Interviewer: How does a nanobody grip a surface where greasy side chains sit among charges and exposed backbone? That is the problem posed by this site on a NIPSNAP domain-containing protein from Alphaproteobacteria.

The target sequence is: MIIDHRTYYTKAARTGDFLSLWERMALPYQMKYLEDFIGMFTCDVGDLSQIVHLWRYENQGERERRRTEMYQDPGWLQYIEELKASELLVKMENKILKPVSFSPMQ

The starting nanobody is: QVQLQESGGGLVQPGGSLRLSCAASGDVSSIIMMGWYRQSPGKQRELVATITISGSTNHVYSVKGRFTISRENAKNAWYLQMNSLKPEDTGVYYCHAYRGRRPGSWGQGTQVTVSS

This is the structural model for those sequences.
């Protein structure tokens, strides 16, 4: 099992606008293709522009297959066009995490 | 556990209307998004519309302006109002409860047939 830990950074004071766009246009396709959503979080202390979301996969091959299928969906492509036009995001990054032996999530 | 039951399918002429219902029971408070999917003969199941717990909706392009997803909180029920139906809308319609984890919950489906 692996976790894709994704961090997005918005323009100052634009986190709510991004969350609204993502819920409306991205979440339906992420549900359709990725399915195993751990959660999405805002940062309350520190860099307030950050949005963190976590996804679980069996392995890296599954992650790559599922994301490739999603990227080909016209509805996902429409979200991407609206995201680009919005200019809400300044940076995106991820980490692929593995659980340690005593982690409750295995 | 969430159990889903669809109803409201049937035979209708082109241009007609149907309202599909999805009743949910069990751990309904865990649902973060409901979706309607359809499966046309010989094709894979495709997304039609979604509604999140906050009421945010998404409709795929082929049904936008004709179909409307909605929720009635008091009844733990979700609806798909289908207007201006076309033969290409024919298929089995499924509701799906997304709780953020695999597997999601599916209903057994309801048949919609649009035929002149």
């Amino acid at each position: 099992m692996i976790i894709d830990h994704r961090t997005y950074y918005t323009k100052a004071a634009r986190t709510g606008d991004f969350l609204s766009l993502w819920e409306r246009m991205a979440l339906p396709y992420q549900m359709k293709y990725l399915e195993d959503f751990i959660g999405m979080f805002t940062c309350d202390v520190g860099d307030l522009s950050q949005i963190v979301h976590l996804w679980r996969y069996e392995n890296q091959g599954e992650r790559e297959r599922r994301r490739t299928e999603m990227y080909q969906d016209p509805g996902w492509l429409q979200y991407i066009e609206e995201l680009k036009a919005s200019e809400l995001l300044v940076k995106m990054e991820n980490k692929i995490l593995k659980p340690v032996s005593f982690s409750p999530m295995q | 556990q969430v159990q889903l039951q669809e109803s409201g399918g049937g035979l209708v002429q082109p241009g007609g209307s149907l309202r599909l219902s999805c009743a949910a029971s069990g751990d309904v408070s865990s649902i973060i998004m409901m979706g309607w999917y359809r499966q046309s003969p010989g094709k894979q199941r495709e997304l039609v519309a979604t509604i999140t717990i906050s009421g945010s909706t998404n409709h795929v392009y082929s049904v936008k302006g004709r179909f409307t997803i909605s929720r009635e909180n008091a009844k733990n029920a979700w609806y798909l109002q289908m207007n201006s139906l076309k033969p290409e809308d024919t298929g089995v319609y499924y509701c799906h409860a997304y709780r953020g984890r695999r597997p999601g919950s599916w209903g057994q489906g309801t048949q919609v047939t649009v035929s002149s």

Designer: It has to cover the nonpolar patches while giving polar groups partners to replace the water they lose. The structures and binding outcomes here are computed estimates, not measurements. Numbering runs sequentially along each chain, without an antibody scheme.

Interviewer: Each candidate makes a change to the best design so far and is compared with it. What does arginine 102 to glutamate do, in the binder's CDR3 loop?

Designer: It is predicted to be harmless, but no gain, so the start stays. Arg102 forms salt bridges with target Asp36 and Glu62, whereas glutamate finds no lasting partner. Binder Arg101 picks up Asp36 and the Phe37 backbone, which may compensate.

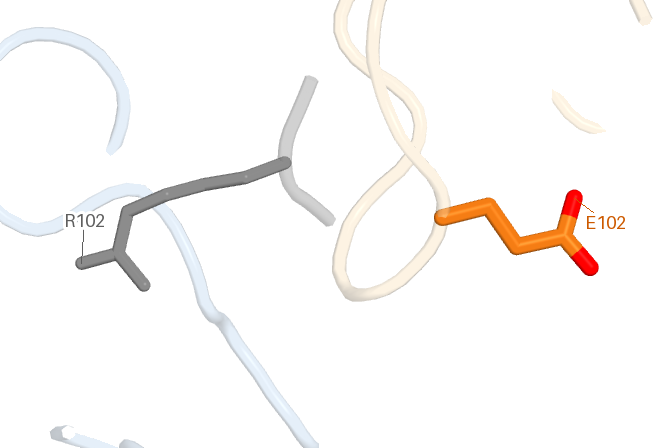
Arginine 102 to glutamate, with the old binder overlaid and no target residue near enough to draw; close-ups show old side chains gray, new ones orange and target residues blue. Only one of the repeated predictions is pictured each time, with dashes for its possible hydrogen bonds; only those that persist from model to model count as bonds in the text.

Interviewer: And serine 56 to asparagine, in CDR2?

Designer: Computed binding goes down sharply. Serine rests against target Glu23; asparagine hydrogen-bonds to it and reaches Arg24, while binder Tyr37 loses target Met31. The extra polar bulk may shift how the binder sits.

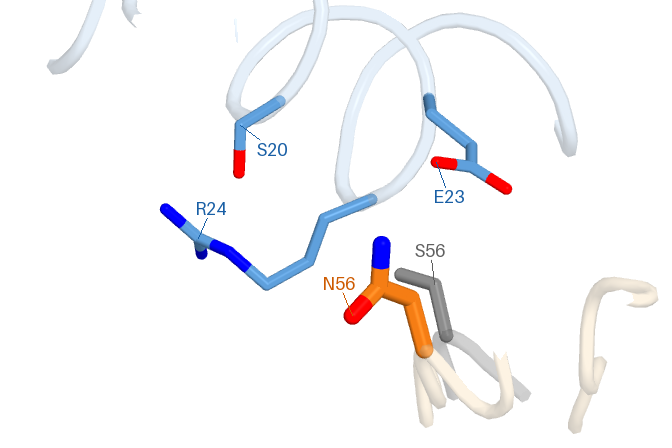
Serine 56 to asparagine, with target Ser20, Glu23 and Arg24.

Interviewer: What about arginine 101 to aspartate, in CDR3?

Designer: That is predicted to be very harmful. Arg101 lies near target Arg56, so reversing its charge looks sensible, yet no reliable binding arrangement emerges. Target Glu35 and Asp36 are nearby too, and may repel an aspartate.

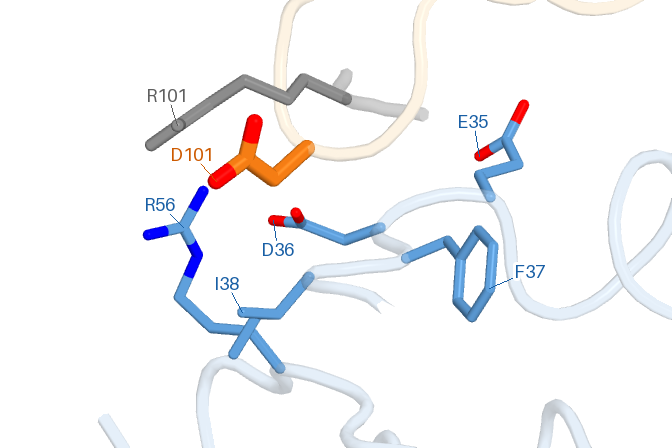
Arginine 101 to aspartate, overlaid on the earlier pose, with target Glu35, Asp36, Phe37, Ile38 and Arg56.

Interviewer: How does asparagine 58 to tryptophan fare in CDR2?

Designer: The modelled interface deteriorates badly. Tryptophan keeps target Pro28 and engages Tyr29, but gives up asparagine's hydrogen bond to the Arg24 backbone. Binder framework residues Leu47 and Tyr37 also lose contacts, suggesting that the ring displaces its neighbors.

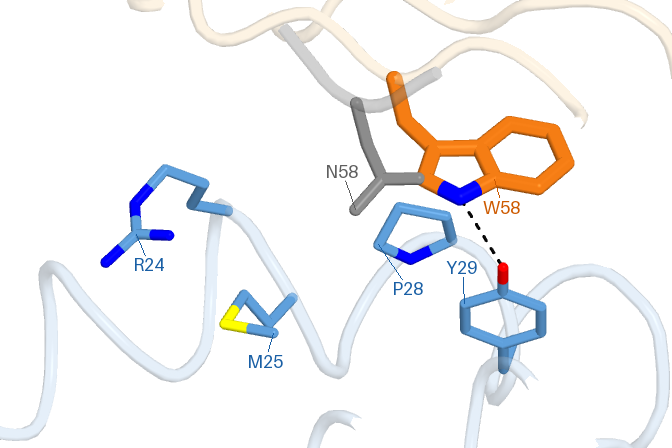
Asparagine 58 to tryptophan, with target Arg24, Met25, Pro28 and Tyr29.

Interviewer: In the same loop, serine 54 to alanine?

Designer: It is computed to be unfavorable. Serine's hydroxyl hydrogen-bonds to target Glu23, which alanine only grazes, and binder Ile32 slips off target Phe37. The carboxylate probably needs that donor.

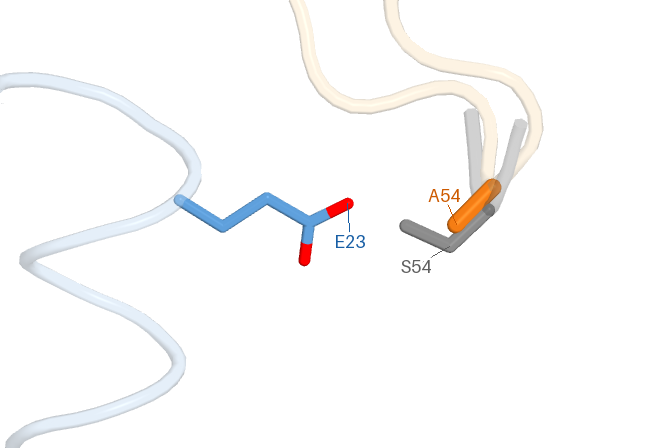
Serine 54 to alanine, with target Glu23.

Interviewer: What happens with arginine 102 to tyrosine?

Designer: Computed binding is about level, and the start remains the best design so far. The salt bridges vanish and tyrosine makes no persistent contact, while binder Arg101 moves onto target Phe37 and Ile38. Arg102 looks dispensable despite its many partners.

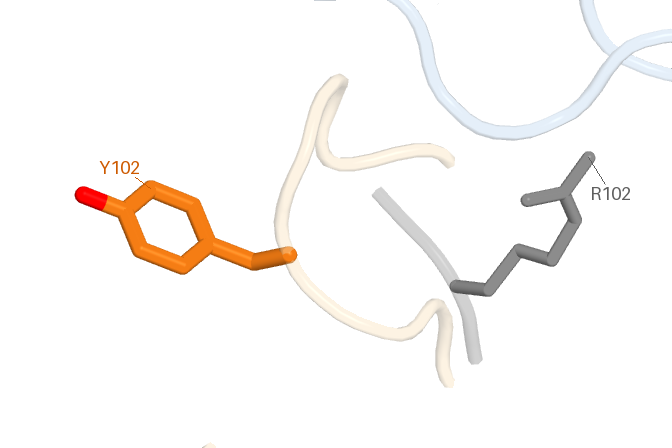
Arginine 102 to tyrosine, with the old binder overlaid and no target residue within drawing range.

Interviewer: And serine 56 to alanine?

Designer: This change is predicted to boost binding, and it is carried forward. Alanine keeps serine's contact with target Glu23 and adds Arg24. Given the asparagine result, I infer that a small nonpolar group fits best here, with no hydroxyl to strip of water.

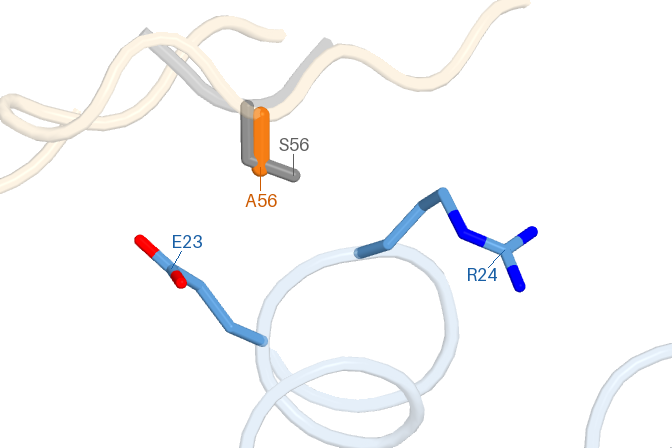
Serine 56 to alanine, with target Glu23 and Arg24.

Interviewer: With Ala56 in place, what does methionine 33 to leucine do in CDR1?

Designer: It is predicted to diminish binding. Methionine spans target Leu27, Pro28 and Met31, but leucine reaches only Met31. Both are hydrophobic, so the difference probably lies in methionine's length and flexibility.

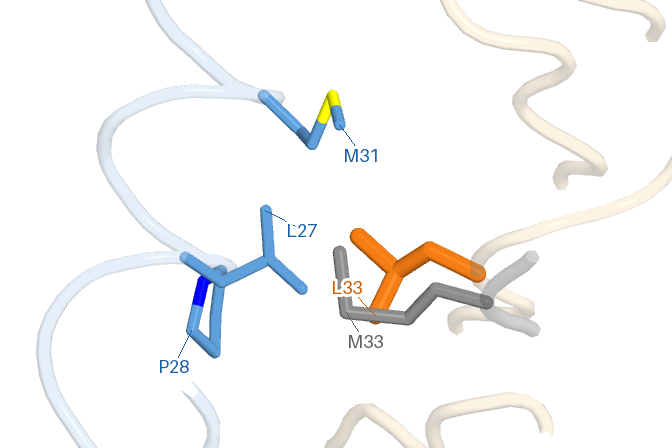
Methionine 33 to leucine, with target Leu27, Pro28 and Met31.

Interviewer: How about threonine 50 to tryptophan, in CDR2?

Designer: The change is computed to be strongly unfavorable. Threonine sits against target Pro28. Tryptophan does too, adding Tyr29 and a hydrogen bond to the Arg24 backbone, but binder Asn58 loses Pro28 and a hydrogen bond it now makes to Tyr29. The ring seems to take its neighbor's space.

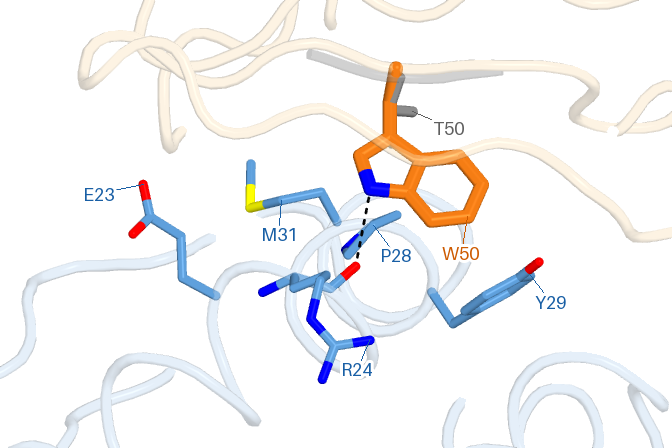
Threonine 50 to tryptophan, with target Glu23, Arg24, Pro28, Tyr29 and Met31.

Interviewer: And methionine 33 to glycine?

Designer: Computed binding goes down steeply. Without a side chain, the position no longer holds target Leu27, Pro28 or Met31. Binder Tyr37 gains target Lys32, but that apparently cannot make up for the uncovered patch.

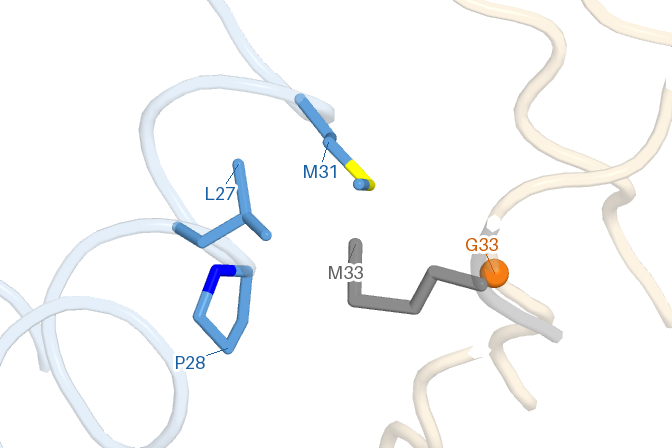
Methionine 33 to glycine, with target Leu27, Pro28 and Met31.

Interviewer: What comes of threonine 52 to valine, in CDR2?

Designer: It is predicted to be highly harmful. Threonine both touches and hydrogen-bonds to target Glu23, and with valine the complex cannot be placed with confidence. Their shapes are nearly identical, which points to the missing hydroxyl.

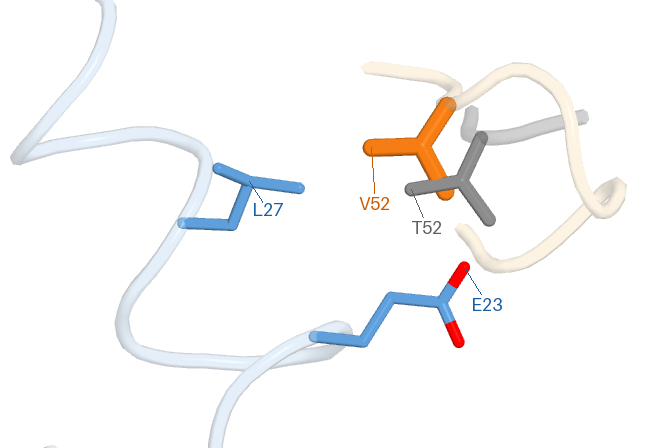
Threonine 52 to valine, with target Glu23 and Leu27.

Interviewer: And the same swap nearby, threonine 50 to valine?

Designer: The modelled interface deteriorates greatly. Valine touches target Pro28 just as threonine does, though binder Tyr98 loses its hold on target Glu35. The local contacts don't explain so large a drop.

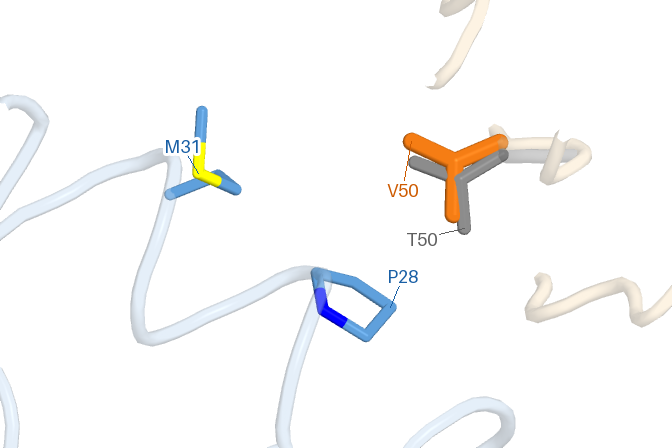
Threonine 50 to valine, with target Pro28 and Met31.

Interviewer: What does asparagine 58 to isoleucine give?

Designer: It is predicted to diminish binding severely. Asparagine hydrogen-bonds to target Tyr29 and the Arg24 backbone, while the isoleucine candidate has no trustworthy pose. Together with tryptophan, this suggests a preference for a compact polar side chain.

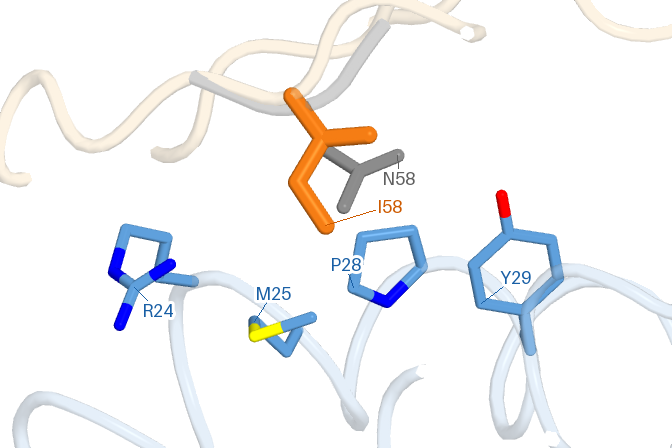
Asparagine 58 to isoleucine, with target Arg24, Met25, Pro28 and Tyr29.

Interviewer: How does serine 54 to valine turn out?

Designer: It is computed to be very unfavorable, and the binder's placement becomes uncertain. Like alanine, valine cannot replace serine's hydrogen bond to target Glu23, and its branching may also crowd the carboxylate.

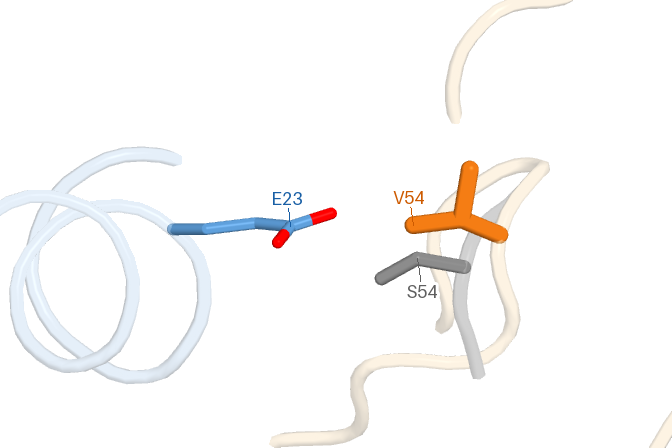
Serine 54 to valine, with target Glu23.

Interviewer: In CDR3, what about glycine 100 to tryptophan?

Designer: Computed binding goes up, making this the best design so far. Glycine pairs backbone to backbone with target Phe37; tryptophan hydrogen-bonds to the backbone of both Phe37 and Ile38. Binder Arg101 gains Ile38 and a salt bridge to Asp36. Firmer anchoring here seems to outweigh the hydrogen bonds that binder Asn58 and Tyr98 lose to target Tyr29 and Glu35.

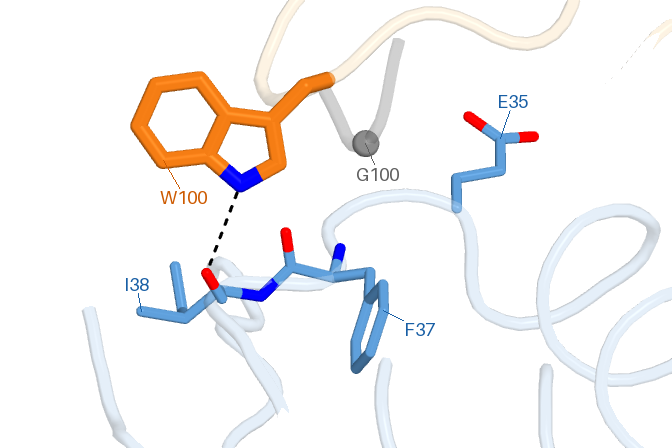
Glycine 100 to tryptophan, with target Glu35, Phe37 and Ile38.

Interviewer: On top of that, tyrosine 98 to phenylalanine in the same loop?

Designer: The modelled interface improves, and the change stays. Tyrosine lies against target Met31, and phenylalanine touches Lys32 as well. With its hydrogen bond to target Glu35 already gone, tyrosine's hydroxyl probably has little left to offer.

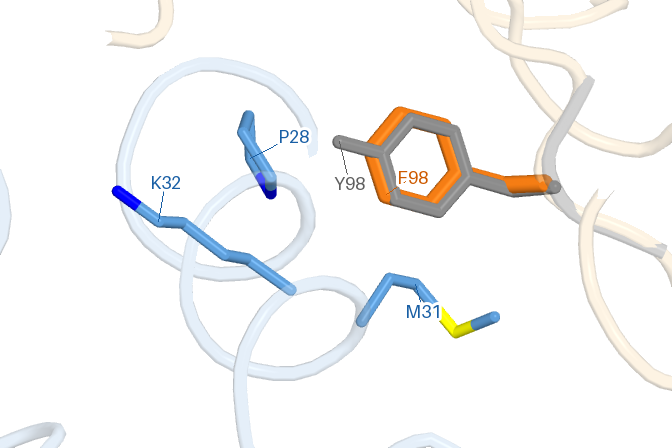
Tyrosine 98 to phenylalanine, with target Pro28, Met31 and Lys32.

Interviewer: What does threonine 52 to tyrosine do?

Designer: Computed binding goes down a long way, and no dependable pose replaces the one in which threonine bonds to target Glu23. Tyrosine has a hydroxyl, but at the far end of a large ring. Taken with valine, that suggests the donor must sit close to the binder's backbone.

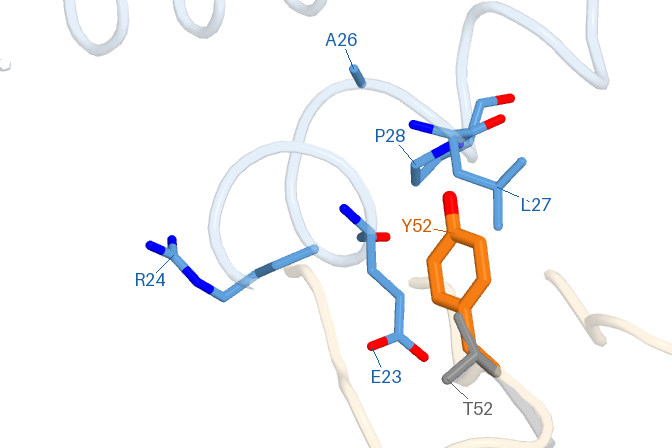
Threonine 52 to tyrosine, overlaid on the earlier pose, with target Glu23, Arg24, Ala26, Leu27 and Pro28.

Interviewer: And threonine 57 to aspartate, in CDR2?

Designer: Its predicted effect is neutral, so threonine stays. Either residue only brushes target Arg24, and the added negative charge forms no salt bridge.

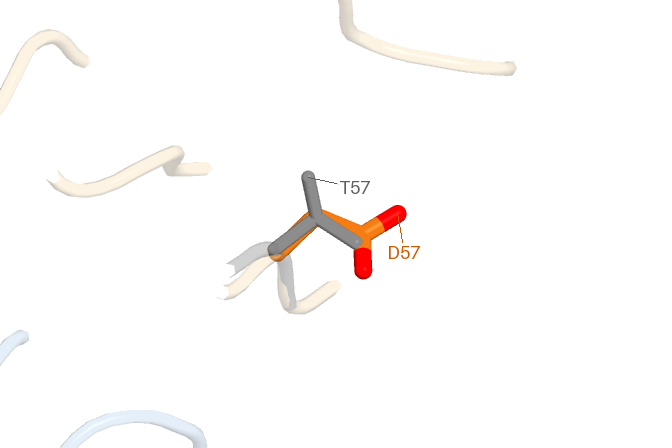
Threonine 57 to aspartate, with no target residue close enough to show.

Interviewer: How about phenylalanine 98 to tryptophan?

Designer: That is predicted to be harmful. Tryptophan keeps target Met31 but loses Lys32, and binder Met33 comes off target Leu27, although binder Asn58 regains Pro28. The larger ring may disturb the packing next door.

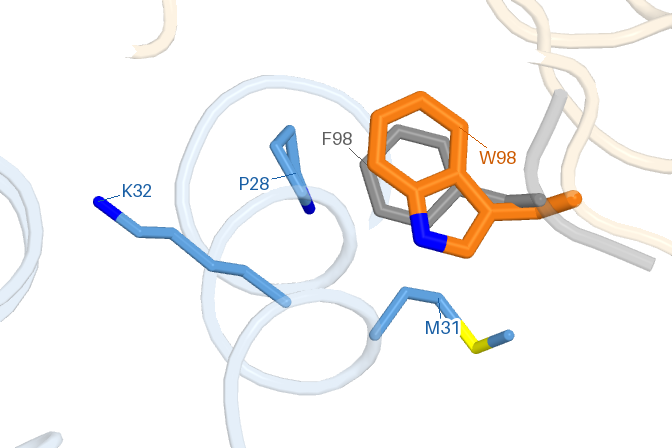
Phenylalanine 98 to tryptophan, with target Pro28, Met31 and Lys32.

Interviewer: Which design is best overall?

Designer: The one combining serine 56 to alanine, glycine 100 to tryptophan and tyrosine 98 to phenylalanine. Its predicted binding is far better than the start's, and its interface is modelled with confidence.

Its sequence is: QVQLQESGGGLVQPGGSLRLSCAASGDVSSIIMMGWYRQSPGKQRELVATITISGATNHVYSVKGRFTISRENAKNAWYLQMNSLKPEDTGVYYCHAFRWRRPGSWGQGTQVTVSS

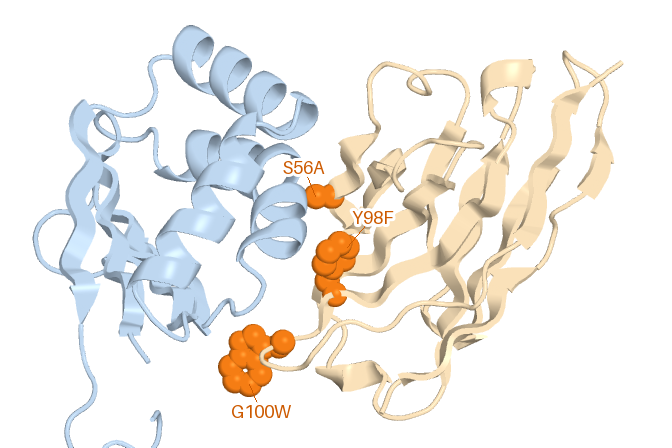
The final complex, with the target pale blue, the binder pale orange and side chains that differ from the start as orange spheres.

Interviewer: So what does this target want from a binder?

Designer: The predictions favor short hydroxyl donors, binder Thr52 and Ser54, at target Glu23, with a small nonpolar Ala56 beside them. Along the target's helical patch, they favor a flexible binder Met33 across Leu27, Pro28 and Met31, and a plain aromatic Phe98 against Met31 and Lys32. Binder Thr50 and Asn58, by target Pro28 and Arg24, do best left compact and polar. In CDR3, the models prefer Trp100 at the backbone of target Phe37 and Ile38, with a positive Arg101 beside target Asp36.

Binder positions 57 and 102 tolerate the changes tried. The predictions argue against removing the hydroxyls facing target Glu23, and, in the binder, against shortening Met33, making position 101 acidic, or putting bulkier or greasier side chains at 50, 52, 54 and 58. Tryptophan at 98 and asparagine at 56 are disfavored too, the latter despite adding a hydrogen bond.